Scientist: The target is a DUF3887 domain-containing protein from Planktothricoides.

Target sequence: MKTSISLCLFGSLVFGTAIPAYAQAYSDVAYPEILAQSQTSEAIAQELIRLMAEGDFETAATKYDAEQKVTAENLEAEWSKFIQQNGDFKQQVEIRENLGNAVVITCEFEKQTIDLIVVLNEANEVISLNLPEN

Starting minibinder sequence: QKITKQYFDKKTGRNYAVDENGNPVFSADKKGEKLFQYNSDGTLKATISMEPEQLKRLFLIMYEIYRPQQ

Computed backbone of the complex, before any changes:
């Protein structure tokens, strides 16, 4: 999957023209689809956390894979319990790690800083929001 | 829940990270292809499929995040 797999990926000219450096560019360039997916998963995770922090649990619930059967009421209850323990949400500090379909975001709350984890399916729908409780 | 230990269960073929009451928080299959997350009531919350190397890293990150602090 990593560097060794990317070396096996070949093909003809991506742009449909005779570009002399095609093979060289192919070997040294990160694929735009991989970069776009990373930015997409980060944006989705950050938006979910923002919606939860703003109390827009109805919109947050719409981001979930329907098979999860998550409701606005479920999200509100879970978030309220988490906030009761940790204090009000203050800000998202940074993206600690992006594993493609799992994004770890460091968030500041009144009482402590906590890493939250958002996991997506291949259709970029949420399957898990992890609120690590004590 | 905070994770206090982990163990391998031969019956399920999974490595479990459990809280102080023995309730599973998450687990991973021995092939390293799936990670299972659990609600506090013990029901399955999510099944995550990733490449083994990424799944191993996610497992480590989750184990760090859910460990006792303070």
């Amino acid at each position: 999957m990593k560097t060794s797999i990317s070396l096996c990926l070949f093909g003809s000219l991506v742009f449909g023209t005779a570009i002399p450096a095609y093979a060289q560019a192919y070997s040294d360039v990160a694929y735009p689809e991989i970069l776009a997916q990373s930015q997409t998963s980060e944006a989705i995770a950050q938006e979910l956390i923002r919606l939860m922090a703003e109390g827009d649990f109805e919109t947050a619930a719409t981001k979930y894979d329907a098979e999860q059967k998550v409701t606005a009421e479920n999200l509100e209850a879970e978030w309220s319990k988490f906030i009761q323990q940790n204090g009000d949400f203050k800000q998202q500090v940074e993206i600690r790690e992006n594993l493609g379909n799992a994004v770890v975001i460091t968030c500041e709350f009144e009482k402590q800083t906590i890493d939250l984890i958002v996991v997506l399916n291949e259709a970029n729908e949420v399957i898990s929001l992890n609120l690590p409780e004590n | 829940q905070k994770i206090t230990k982990q163990y391998f269960d031969k019956k399920t073929g999974r490595n479990y990270a459990v809280d102080e009451n023995g309730n599973p928080v998450f687990s991973a299959d021995k092939k390293g292809e799936k990670l299972f997350q659990y609600n506090s009531d013990g029901t399955l919350k999510a099944t995550i499929s990733m490449e083994p190397e990424q799944l191993k890293r996610l497992f480590l990150i989750m184990y760090e995040i859910y460990r006792p602090q303070q």

Colleague: All structures and binding changes here are computed predictions, not measurements.

Scientist: How does predicted binding shift, if at all, with the binder mutations I48E and S49A?

Colleague: Sharply downward. In the binder's fifth strand, Ile48 rests against target Val119, while Ser49 grazes target Asn101. The mutant has no reliable pose. A charge probably suits that hydrophobic spot poorly, though the two mutations aren't separated.

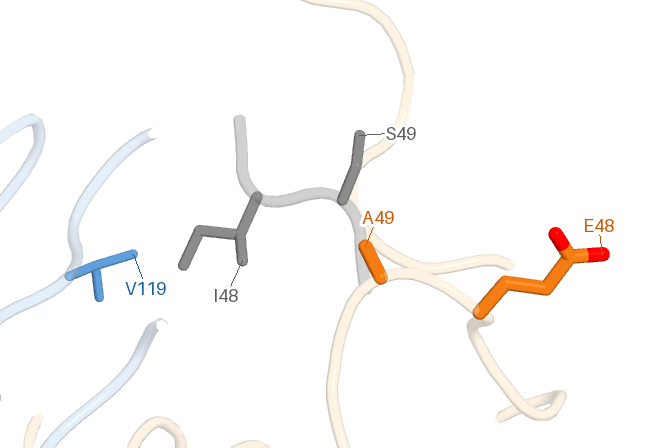
I48E and S49A overlaid on the earlier pose near target Val119, with old side chains gray, new ones orange and target residues blue. Here and below, any dashes link polar atoms that lie close in one sampled model; the text follows the consensus of the predictions, so the two can differ.

Scientist: Do M50F and E51M undermine what the parent, our best design so far, does well?

Colleague: Yes, predicted binding falls steeply. In a binder loop, Met50 touches target Leu99, and Glu51 has no lasting contact. The mutant can't be placed confidently, so the cause is unclear.

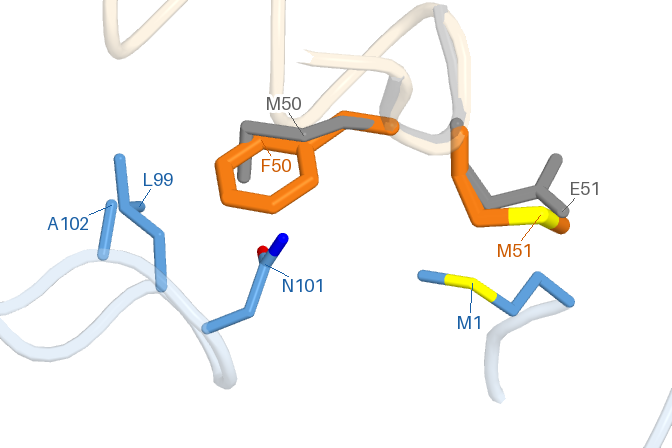
M50F and E51M overlaid on the parent's pose near target Leu99, Asn101 and Ala102.

Scientist: Which way does predicted affinity move with I48M and R57V?

Colleague: Far downward. Arg57, in the binder's helix, lies against target Leu99 and forms a salt bridge with target Glu97. Valine has neither that reach nor that charge, but with Ile48 also replaced and no dependable pose, either mutation could be responsible.

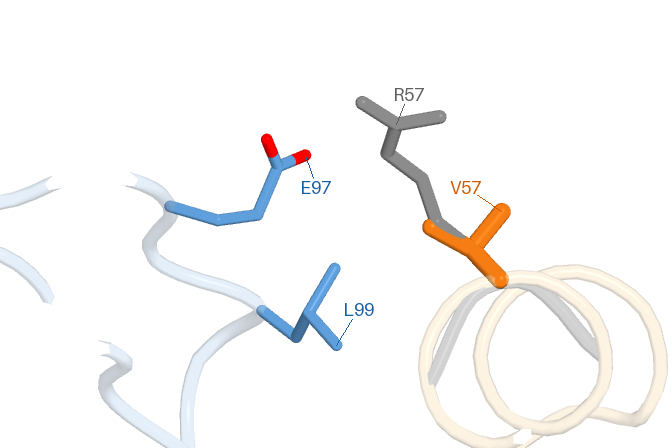
R57V overlaid on the parent's pose near target Glu97 and Leu99.

Scientist: Tell me whether I48S with M50F leaves binding better or worse.

Colleague: Much worse, in the prediction, with no trustworthy pose. Small, polar serine probably can't replace binder Ile48 against target Val119, although the loop mutation may contribute.

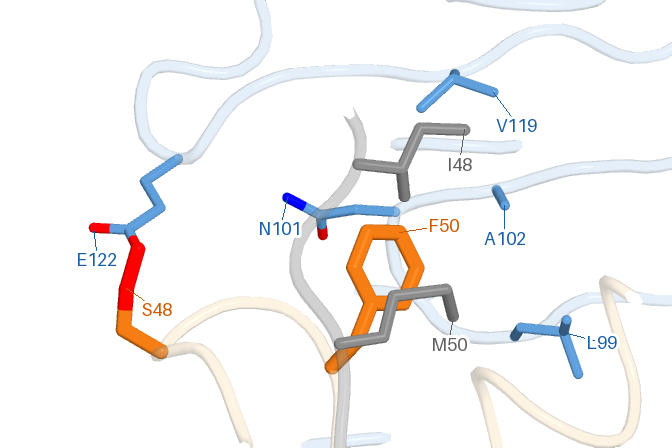
I48S and M50F near target Leu99, Ala102 and Val119.

Scientist: Would Q1N with Q54L be expected to raise or lower binding?

Colleague: Neither, so the parent stays. Binder residue 1 grazes target Glu133 either way. In the helix, Gln54's hydrogen bond to the backbone of target Leu99 gives way to leucine packing against that residue, and the pose shifts. One contact may compensate for the other.

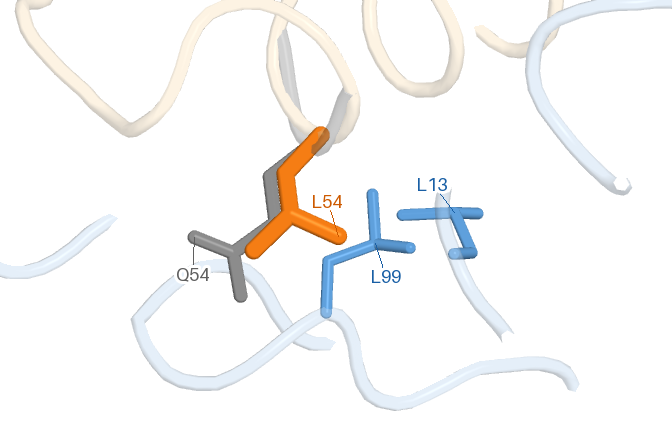
Q54L near target Leu13 and Leu99, with the parent overlaid on the new pose.

Scientist: Does E64M make this a weaker binder?

Colleague: Not weaker, just about equivalent in the prediction, and it isn't kept. The binder's helix loses Glu64's salt bridge to target Arg96, and methionine finds no steady partner. Binder Met50 also leaves target Leu99. Neither contact seems essential here.

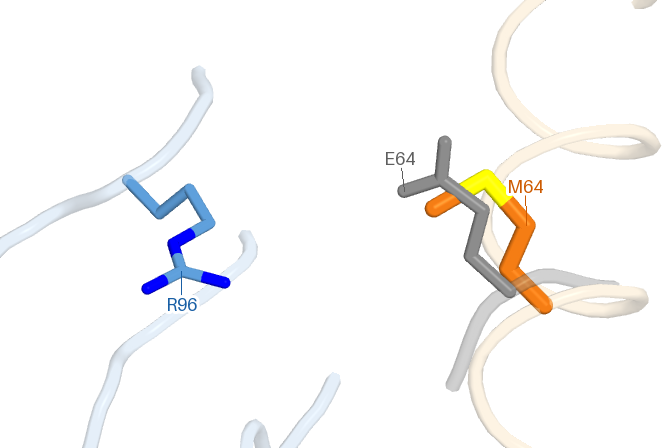
E64M near target Arg96.

Scientist: How does predicted binding shift with I65V and Q69P?

Colleague: Upward, and this becomes the parent. In the binder's helix, Val65 keeps isoleucine's contacts with target Asp115 and Pro132 but loses Ile117. Binder loop residue 69 brushes target Asn134 instead of Gln112, and binder Met50 leaves target Leu99. These contacts don't explain the gain; proline might stiffen the tail.

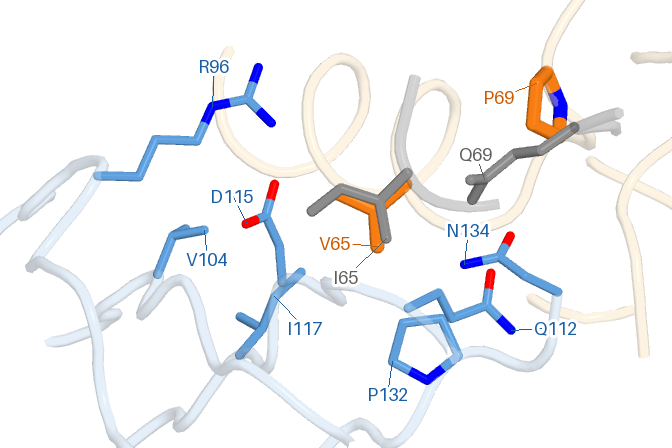
I65V and Q69P near target Gln112, Asp115, Ile117, Pro132 and Asn134.

Scientist: Does I3V undermine what this parent does well?

Colleague: No, it builds on it: predicted binding improves, and Val3 is kept. Neither side chain at this loop position steadily touches the target, so the effect is probably indirect. Binder Met50 now settles against target Leu99 and Ala102, while binder Lys45 loses a salt bridge to target Glu78.

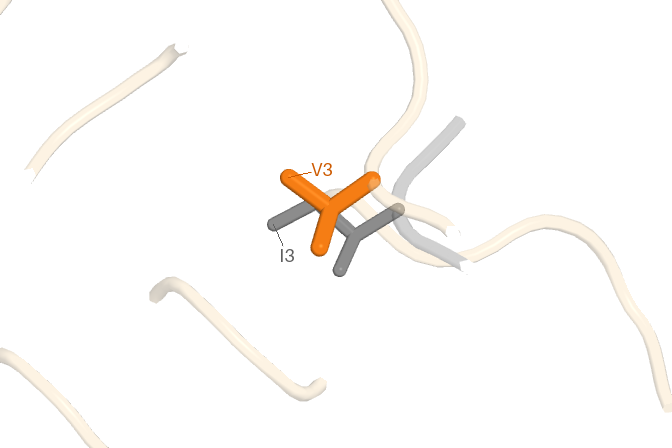
I3V, with no target residue near enough to draw.

Scientist: Which way does predicted affinity move with M50F alone?

Colleague: Steeply downward, so methionine stays. The binder's loop keeps target Ala102 but trades Leu99 for Asn101, and binder Lys45 regains its bridge to target Glu78. In this parent, a rigid ring may fit less well than flexible methionine.

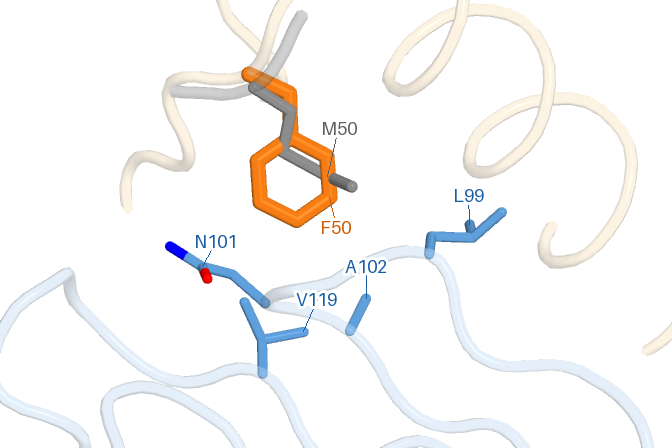
M50F near target Leu99, Asn101, Ala102 and Val119.

Scientist: Do I48P and M62L leave modelled binding better or worse?

Colleague: Far worse, with no reliable pose. Proline lacks the backbone hydrogen used in strand pairing, so it may distort the binder's strand by target Val119. Met62, in the binder's helix, only skims target Ile117 and Asn130, but its replacement could matter too.

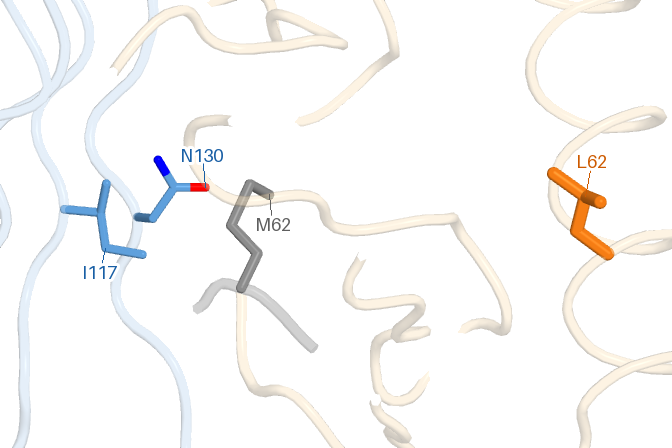
M62L overlaid on the parent's pose near target Ile117 and Asn130.

Scientist: Would S27E with Q54K be expected to raise or lower binding?

Colleague: Raise it, most likely, and both carry forward. Position 27, in the binder's third strand, has no steady target contact before or after. Binder Lys54 lies against target Leu99, as glutamine does in the parent. Lysine's long hydrocarbon stem may suit leucine, but the contacts don't show which mutation helps.

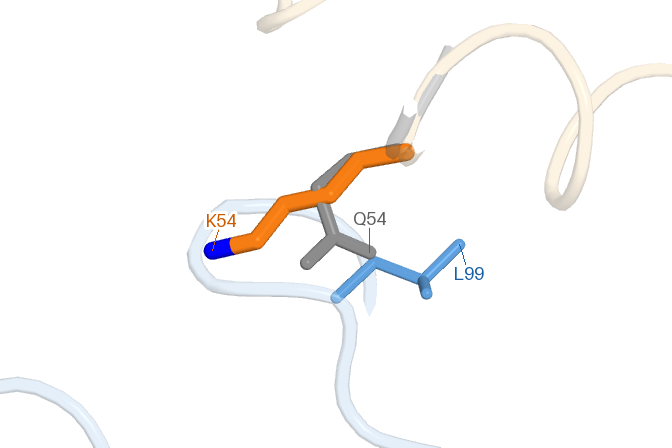
Q54K near target Leu99.

Scientist: Do K54Q and Y66E make it a weaker binder?

Colleague: Yes, much weaker in the prediction. Binder Gln54 still touches target Leu99 and adds a hydrogen bond to its backbone. In the binder's helix, Glu66 keeps tyrosine's hydrogen bond to target Asn130 and contact with Pro132, but loses the packing against Asn130. The missing ring may matter, as may losing Lys54.

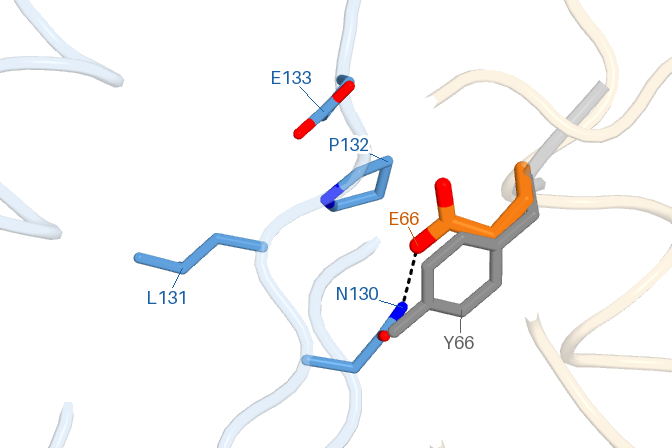
Y66E near target Asn130, Leu131, Pro132 and Glu133.

Scientist: How does computed binding shift with K2V and Y66R?

Colleague: Sharply downward. Binder loop residue Lys2 lies along target Glu133 and Asn134, hydrogen bonding to the latter's backbone; valine hardly reaches them. Binder Arg66 still hydrogen bonds to target Asn130 but loses the packing there and on Pro132. Both losses could contribute.

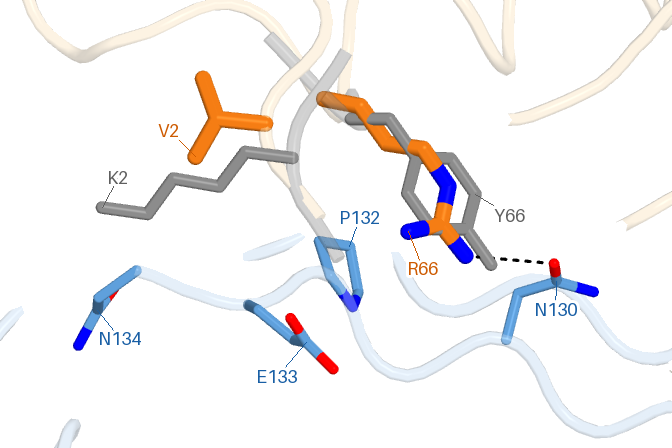
K2V and Y66R near target Asn130, Pro132, Glu133 and Asn134.

Scientist: Do Q37E and I48S undermine the parent?

Colleague: Yes, predicted binding drops greatly, and the pose is uncertain. Gln37, in the binder's fourth strand, hydrogen bonds to target Ser128 and Asn130. Glutamate lacks its donor group, and serine removes binder Ile48's hydrophobic bulk, so either could hurt.

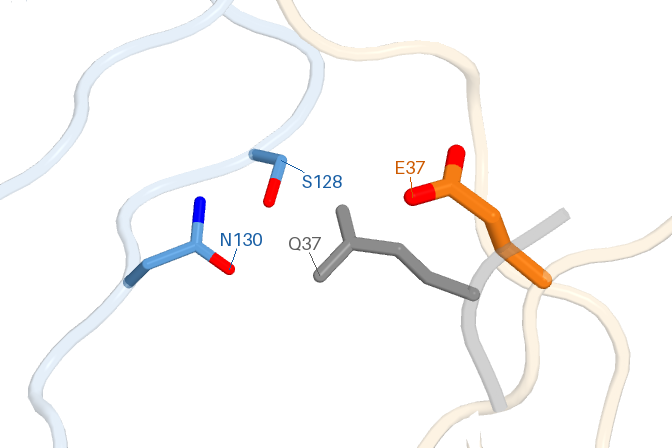
Q37E overlaid on the parent's pose near target Ser128 and Asn130.

Scientist: Which way does predicted affinity move with Q1R and E64V?

Colleague: Downward. Binder residue 1 keeps its backbone hydrogen bond to target Glu133, while Val64 loses the bridge to target Arg96. Binder Val65 gains target Ile117, and binder Arg57 loses its packing on target Glu97 and its closeness to Arg96. Since E64M tolerates losing the same bridge, I suspect valine's poor fit in helices, or the added arginine.

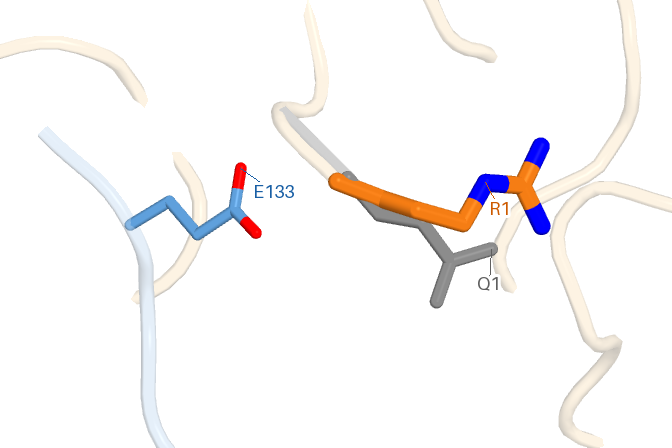
Q1R near target Glu133, with the parent overlaid on the new pose.

Scientist: Tell me whether F8Y leaves binding better or worse.

Colleague: Neither; predicted binding looks about equal, and the parent stays. Neither ring, in the binder's first strand, steadily contacts the target, so the added hydroxyl probably has little to do.

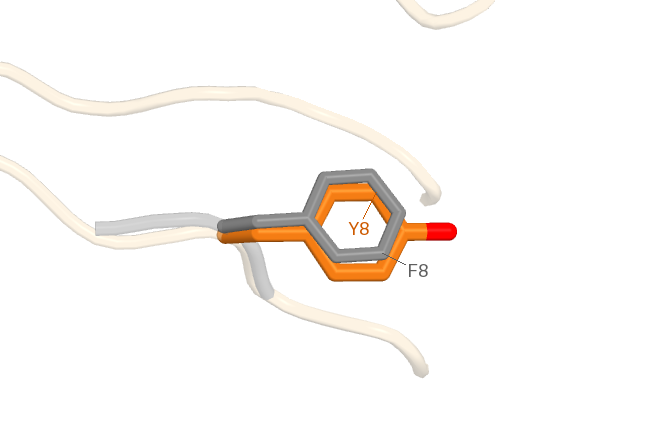
F8Y, with no target residue near enough to draw.

Scientist: Would M50F with L60E be expected to raise or lower binding?

Colleague: Raise it, most likely, and both are kept. Binder Phe50 again trades target Leu99 for Asn101 and keeps Ala102, while helix position 60 has no steady contact either way. Binder Lys2 gains a salt bridge to target Glu133 as binder Gln1 loses its hydrogen bond there. Binder Phe26 meets target Ser128, and binder Gln37 switches from target Ser128 and Asn130 to Gln68. Given M50F's earlier result alone, its effect probably depends on Glu60, or on the Glu27 and Lys54 acquired since.

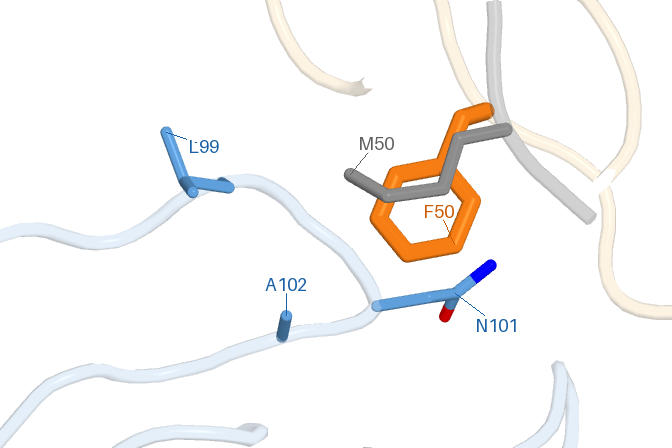
M50F near target Leu99, Asn101 and Ala102.

Scientist: Do V3I and F50M make it a weaker binder?

Colleague: Yes, far weaker by prediction. Binder residue 3 grazes target Asn130 either way, while Met50 keeps target Asn101 but loses Ala102. Binder Ile48 loses target Ile127, binder Phe26 moves from target Ser128 to Val119 and Asn130, and binder Gln37 returns from target Gln68 to Ser128. Either reversal could drive this rearrangement.

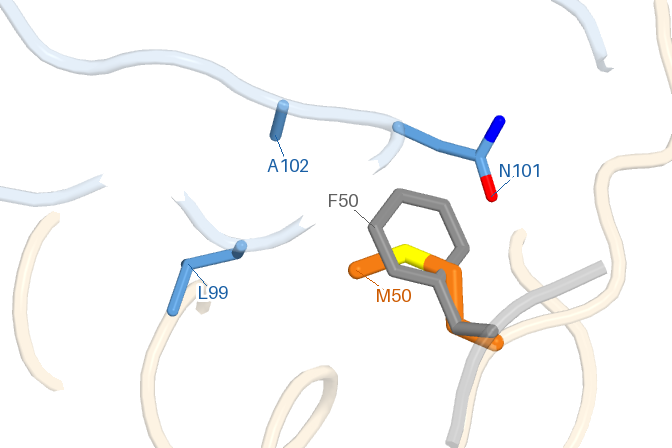
F50M near target Leu99, Asn101 and Ala102.

Scientist: Which design is best overall?

Colleague: The one carrying I3V, S27E, M50F, Q54K, L60E, I65V and Q69P. It is predicted to bind far better than the start, with a confidently modelled interface.

Final sequence: QKVTKQYFDKKTGRNYAVDENGNPVFEADKKGEKLFQYNSDGTLKATISFEPEKLKRLFEIMYEVYRPPQ

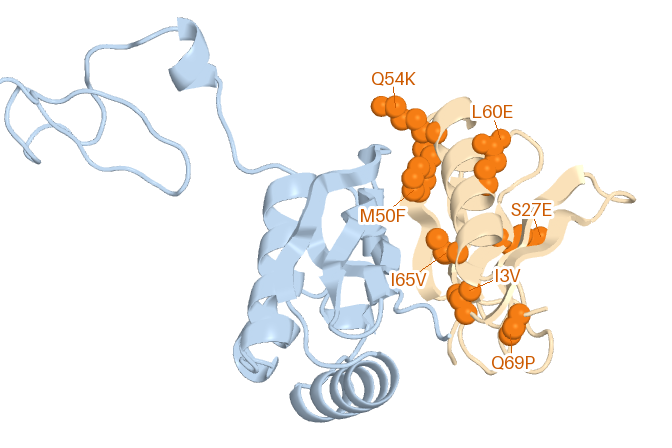
The final complex, with the target pale blue, the binder pale orange and side chains that differ from the start as orange spheres.

Scientist: What does this target want from a binder?

Colleague: The predictions favor nonpolar packing over target Leu99, Ala102 and Val104, supplied by binder Leu58, Ile61 and probably the stem of Lys54, with positive Arg57 pairing with target Glu97. They favor hydrophobic Ile48 on the binder, finally against target Asn101 and Ile127, and compact Val65 and aromatic Tyr66 against target Pro132. Polar contacts come from binder Lys2 to target Glu133 and binder Gln37 to target Gln68, while binder Glu64's salt bridge appears dispensable in the starting design.

They argue against replacing binder Ile48, Arg57 or Tyr66, although each such mutant carries a second mutation. Binder Phe50, against target Asn101 and Ala102, is favored only alongside the later mutations, so avoid assuming that a side chain's effect carries from one parent to another.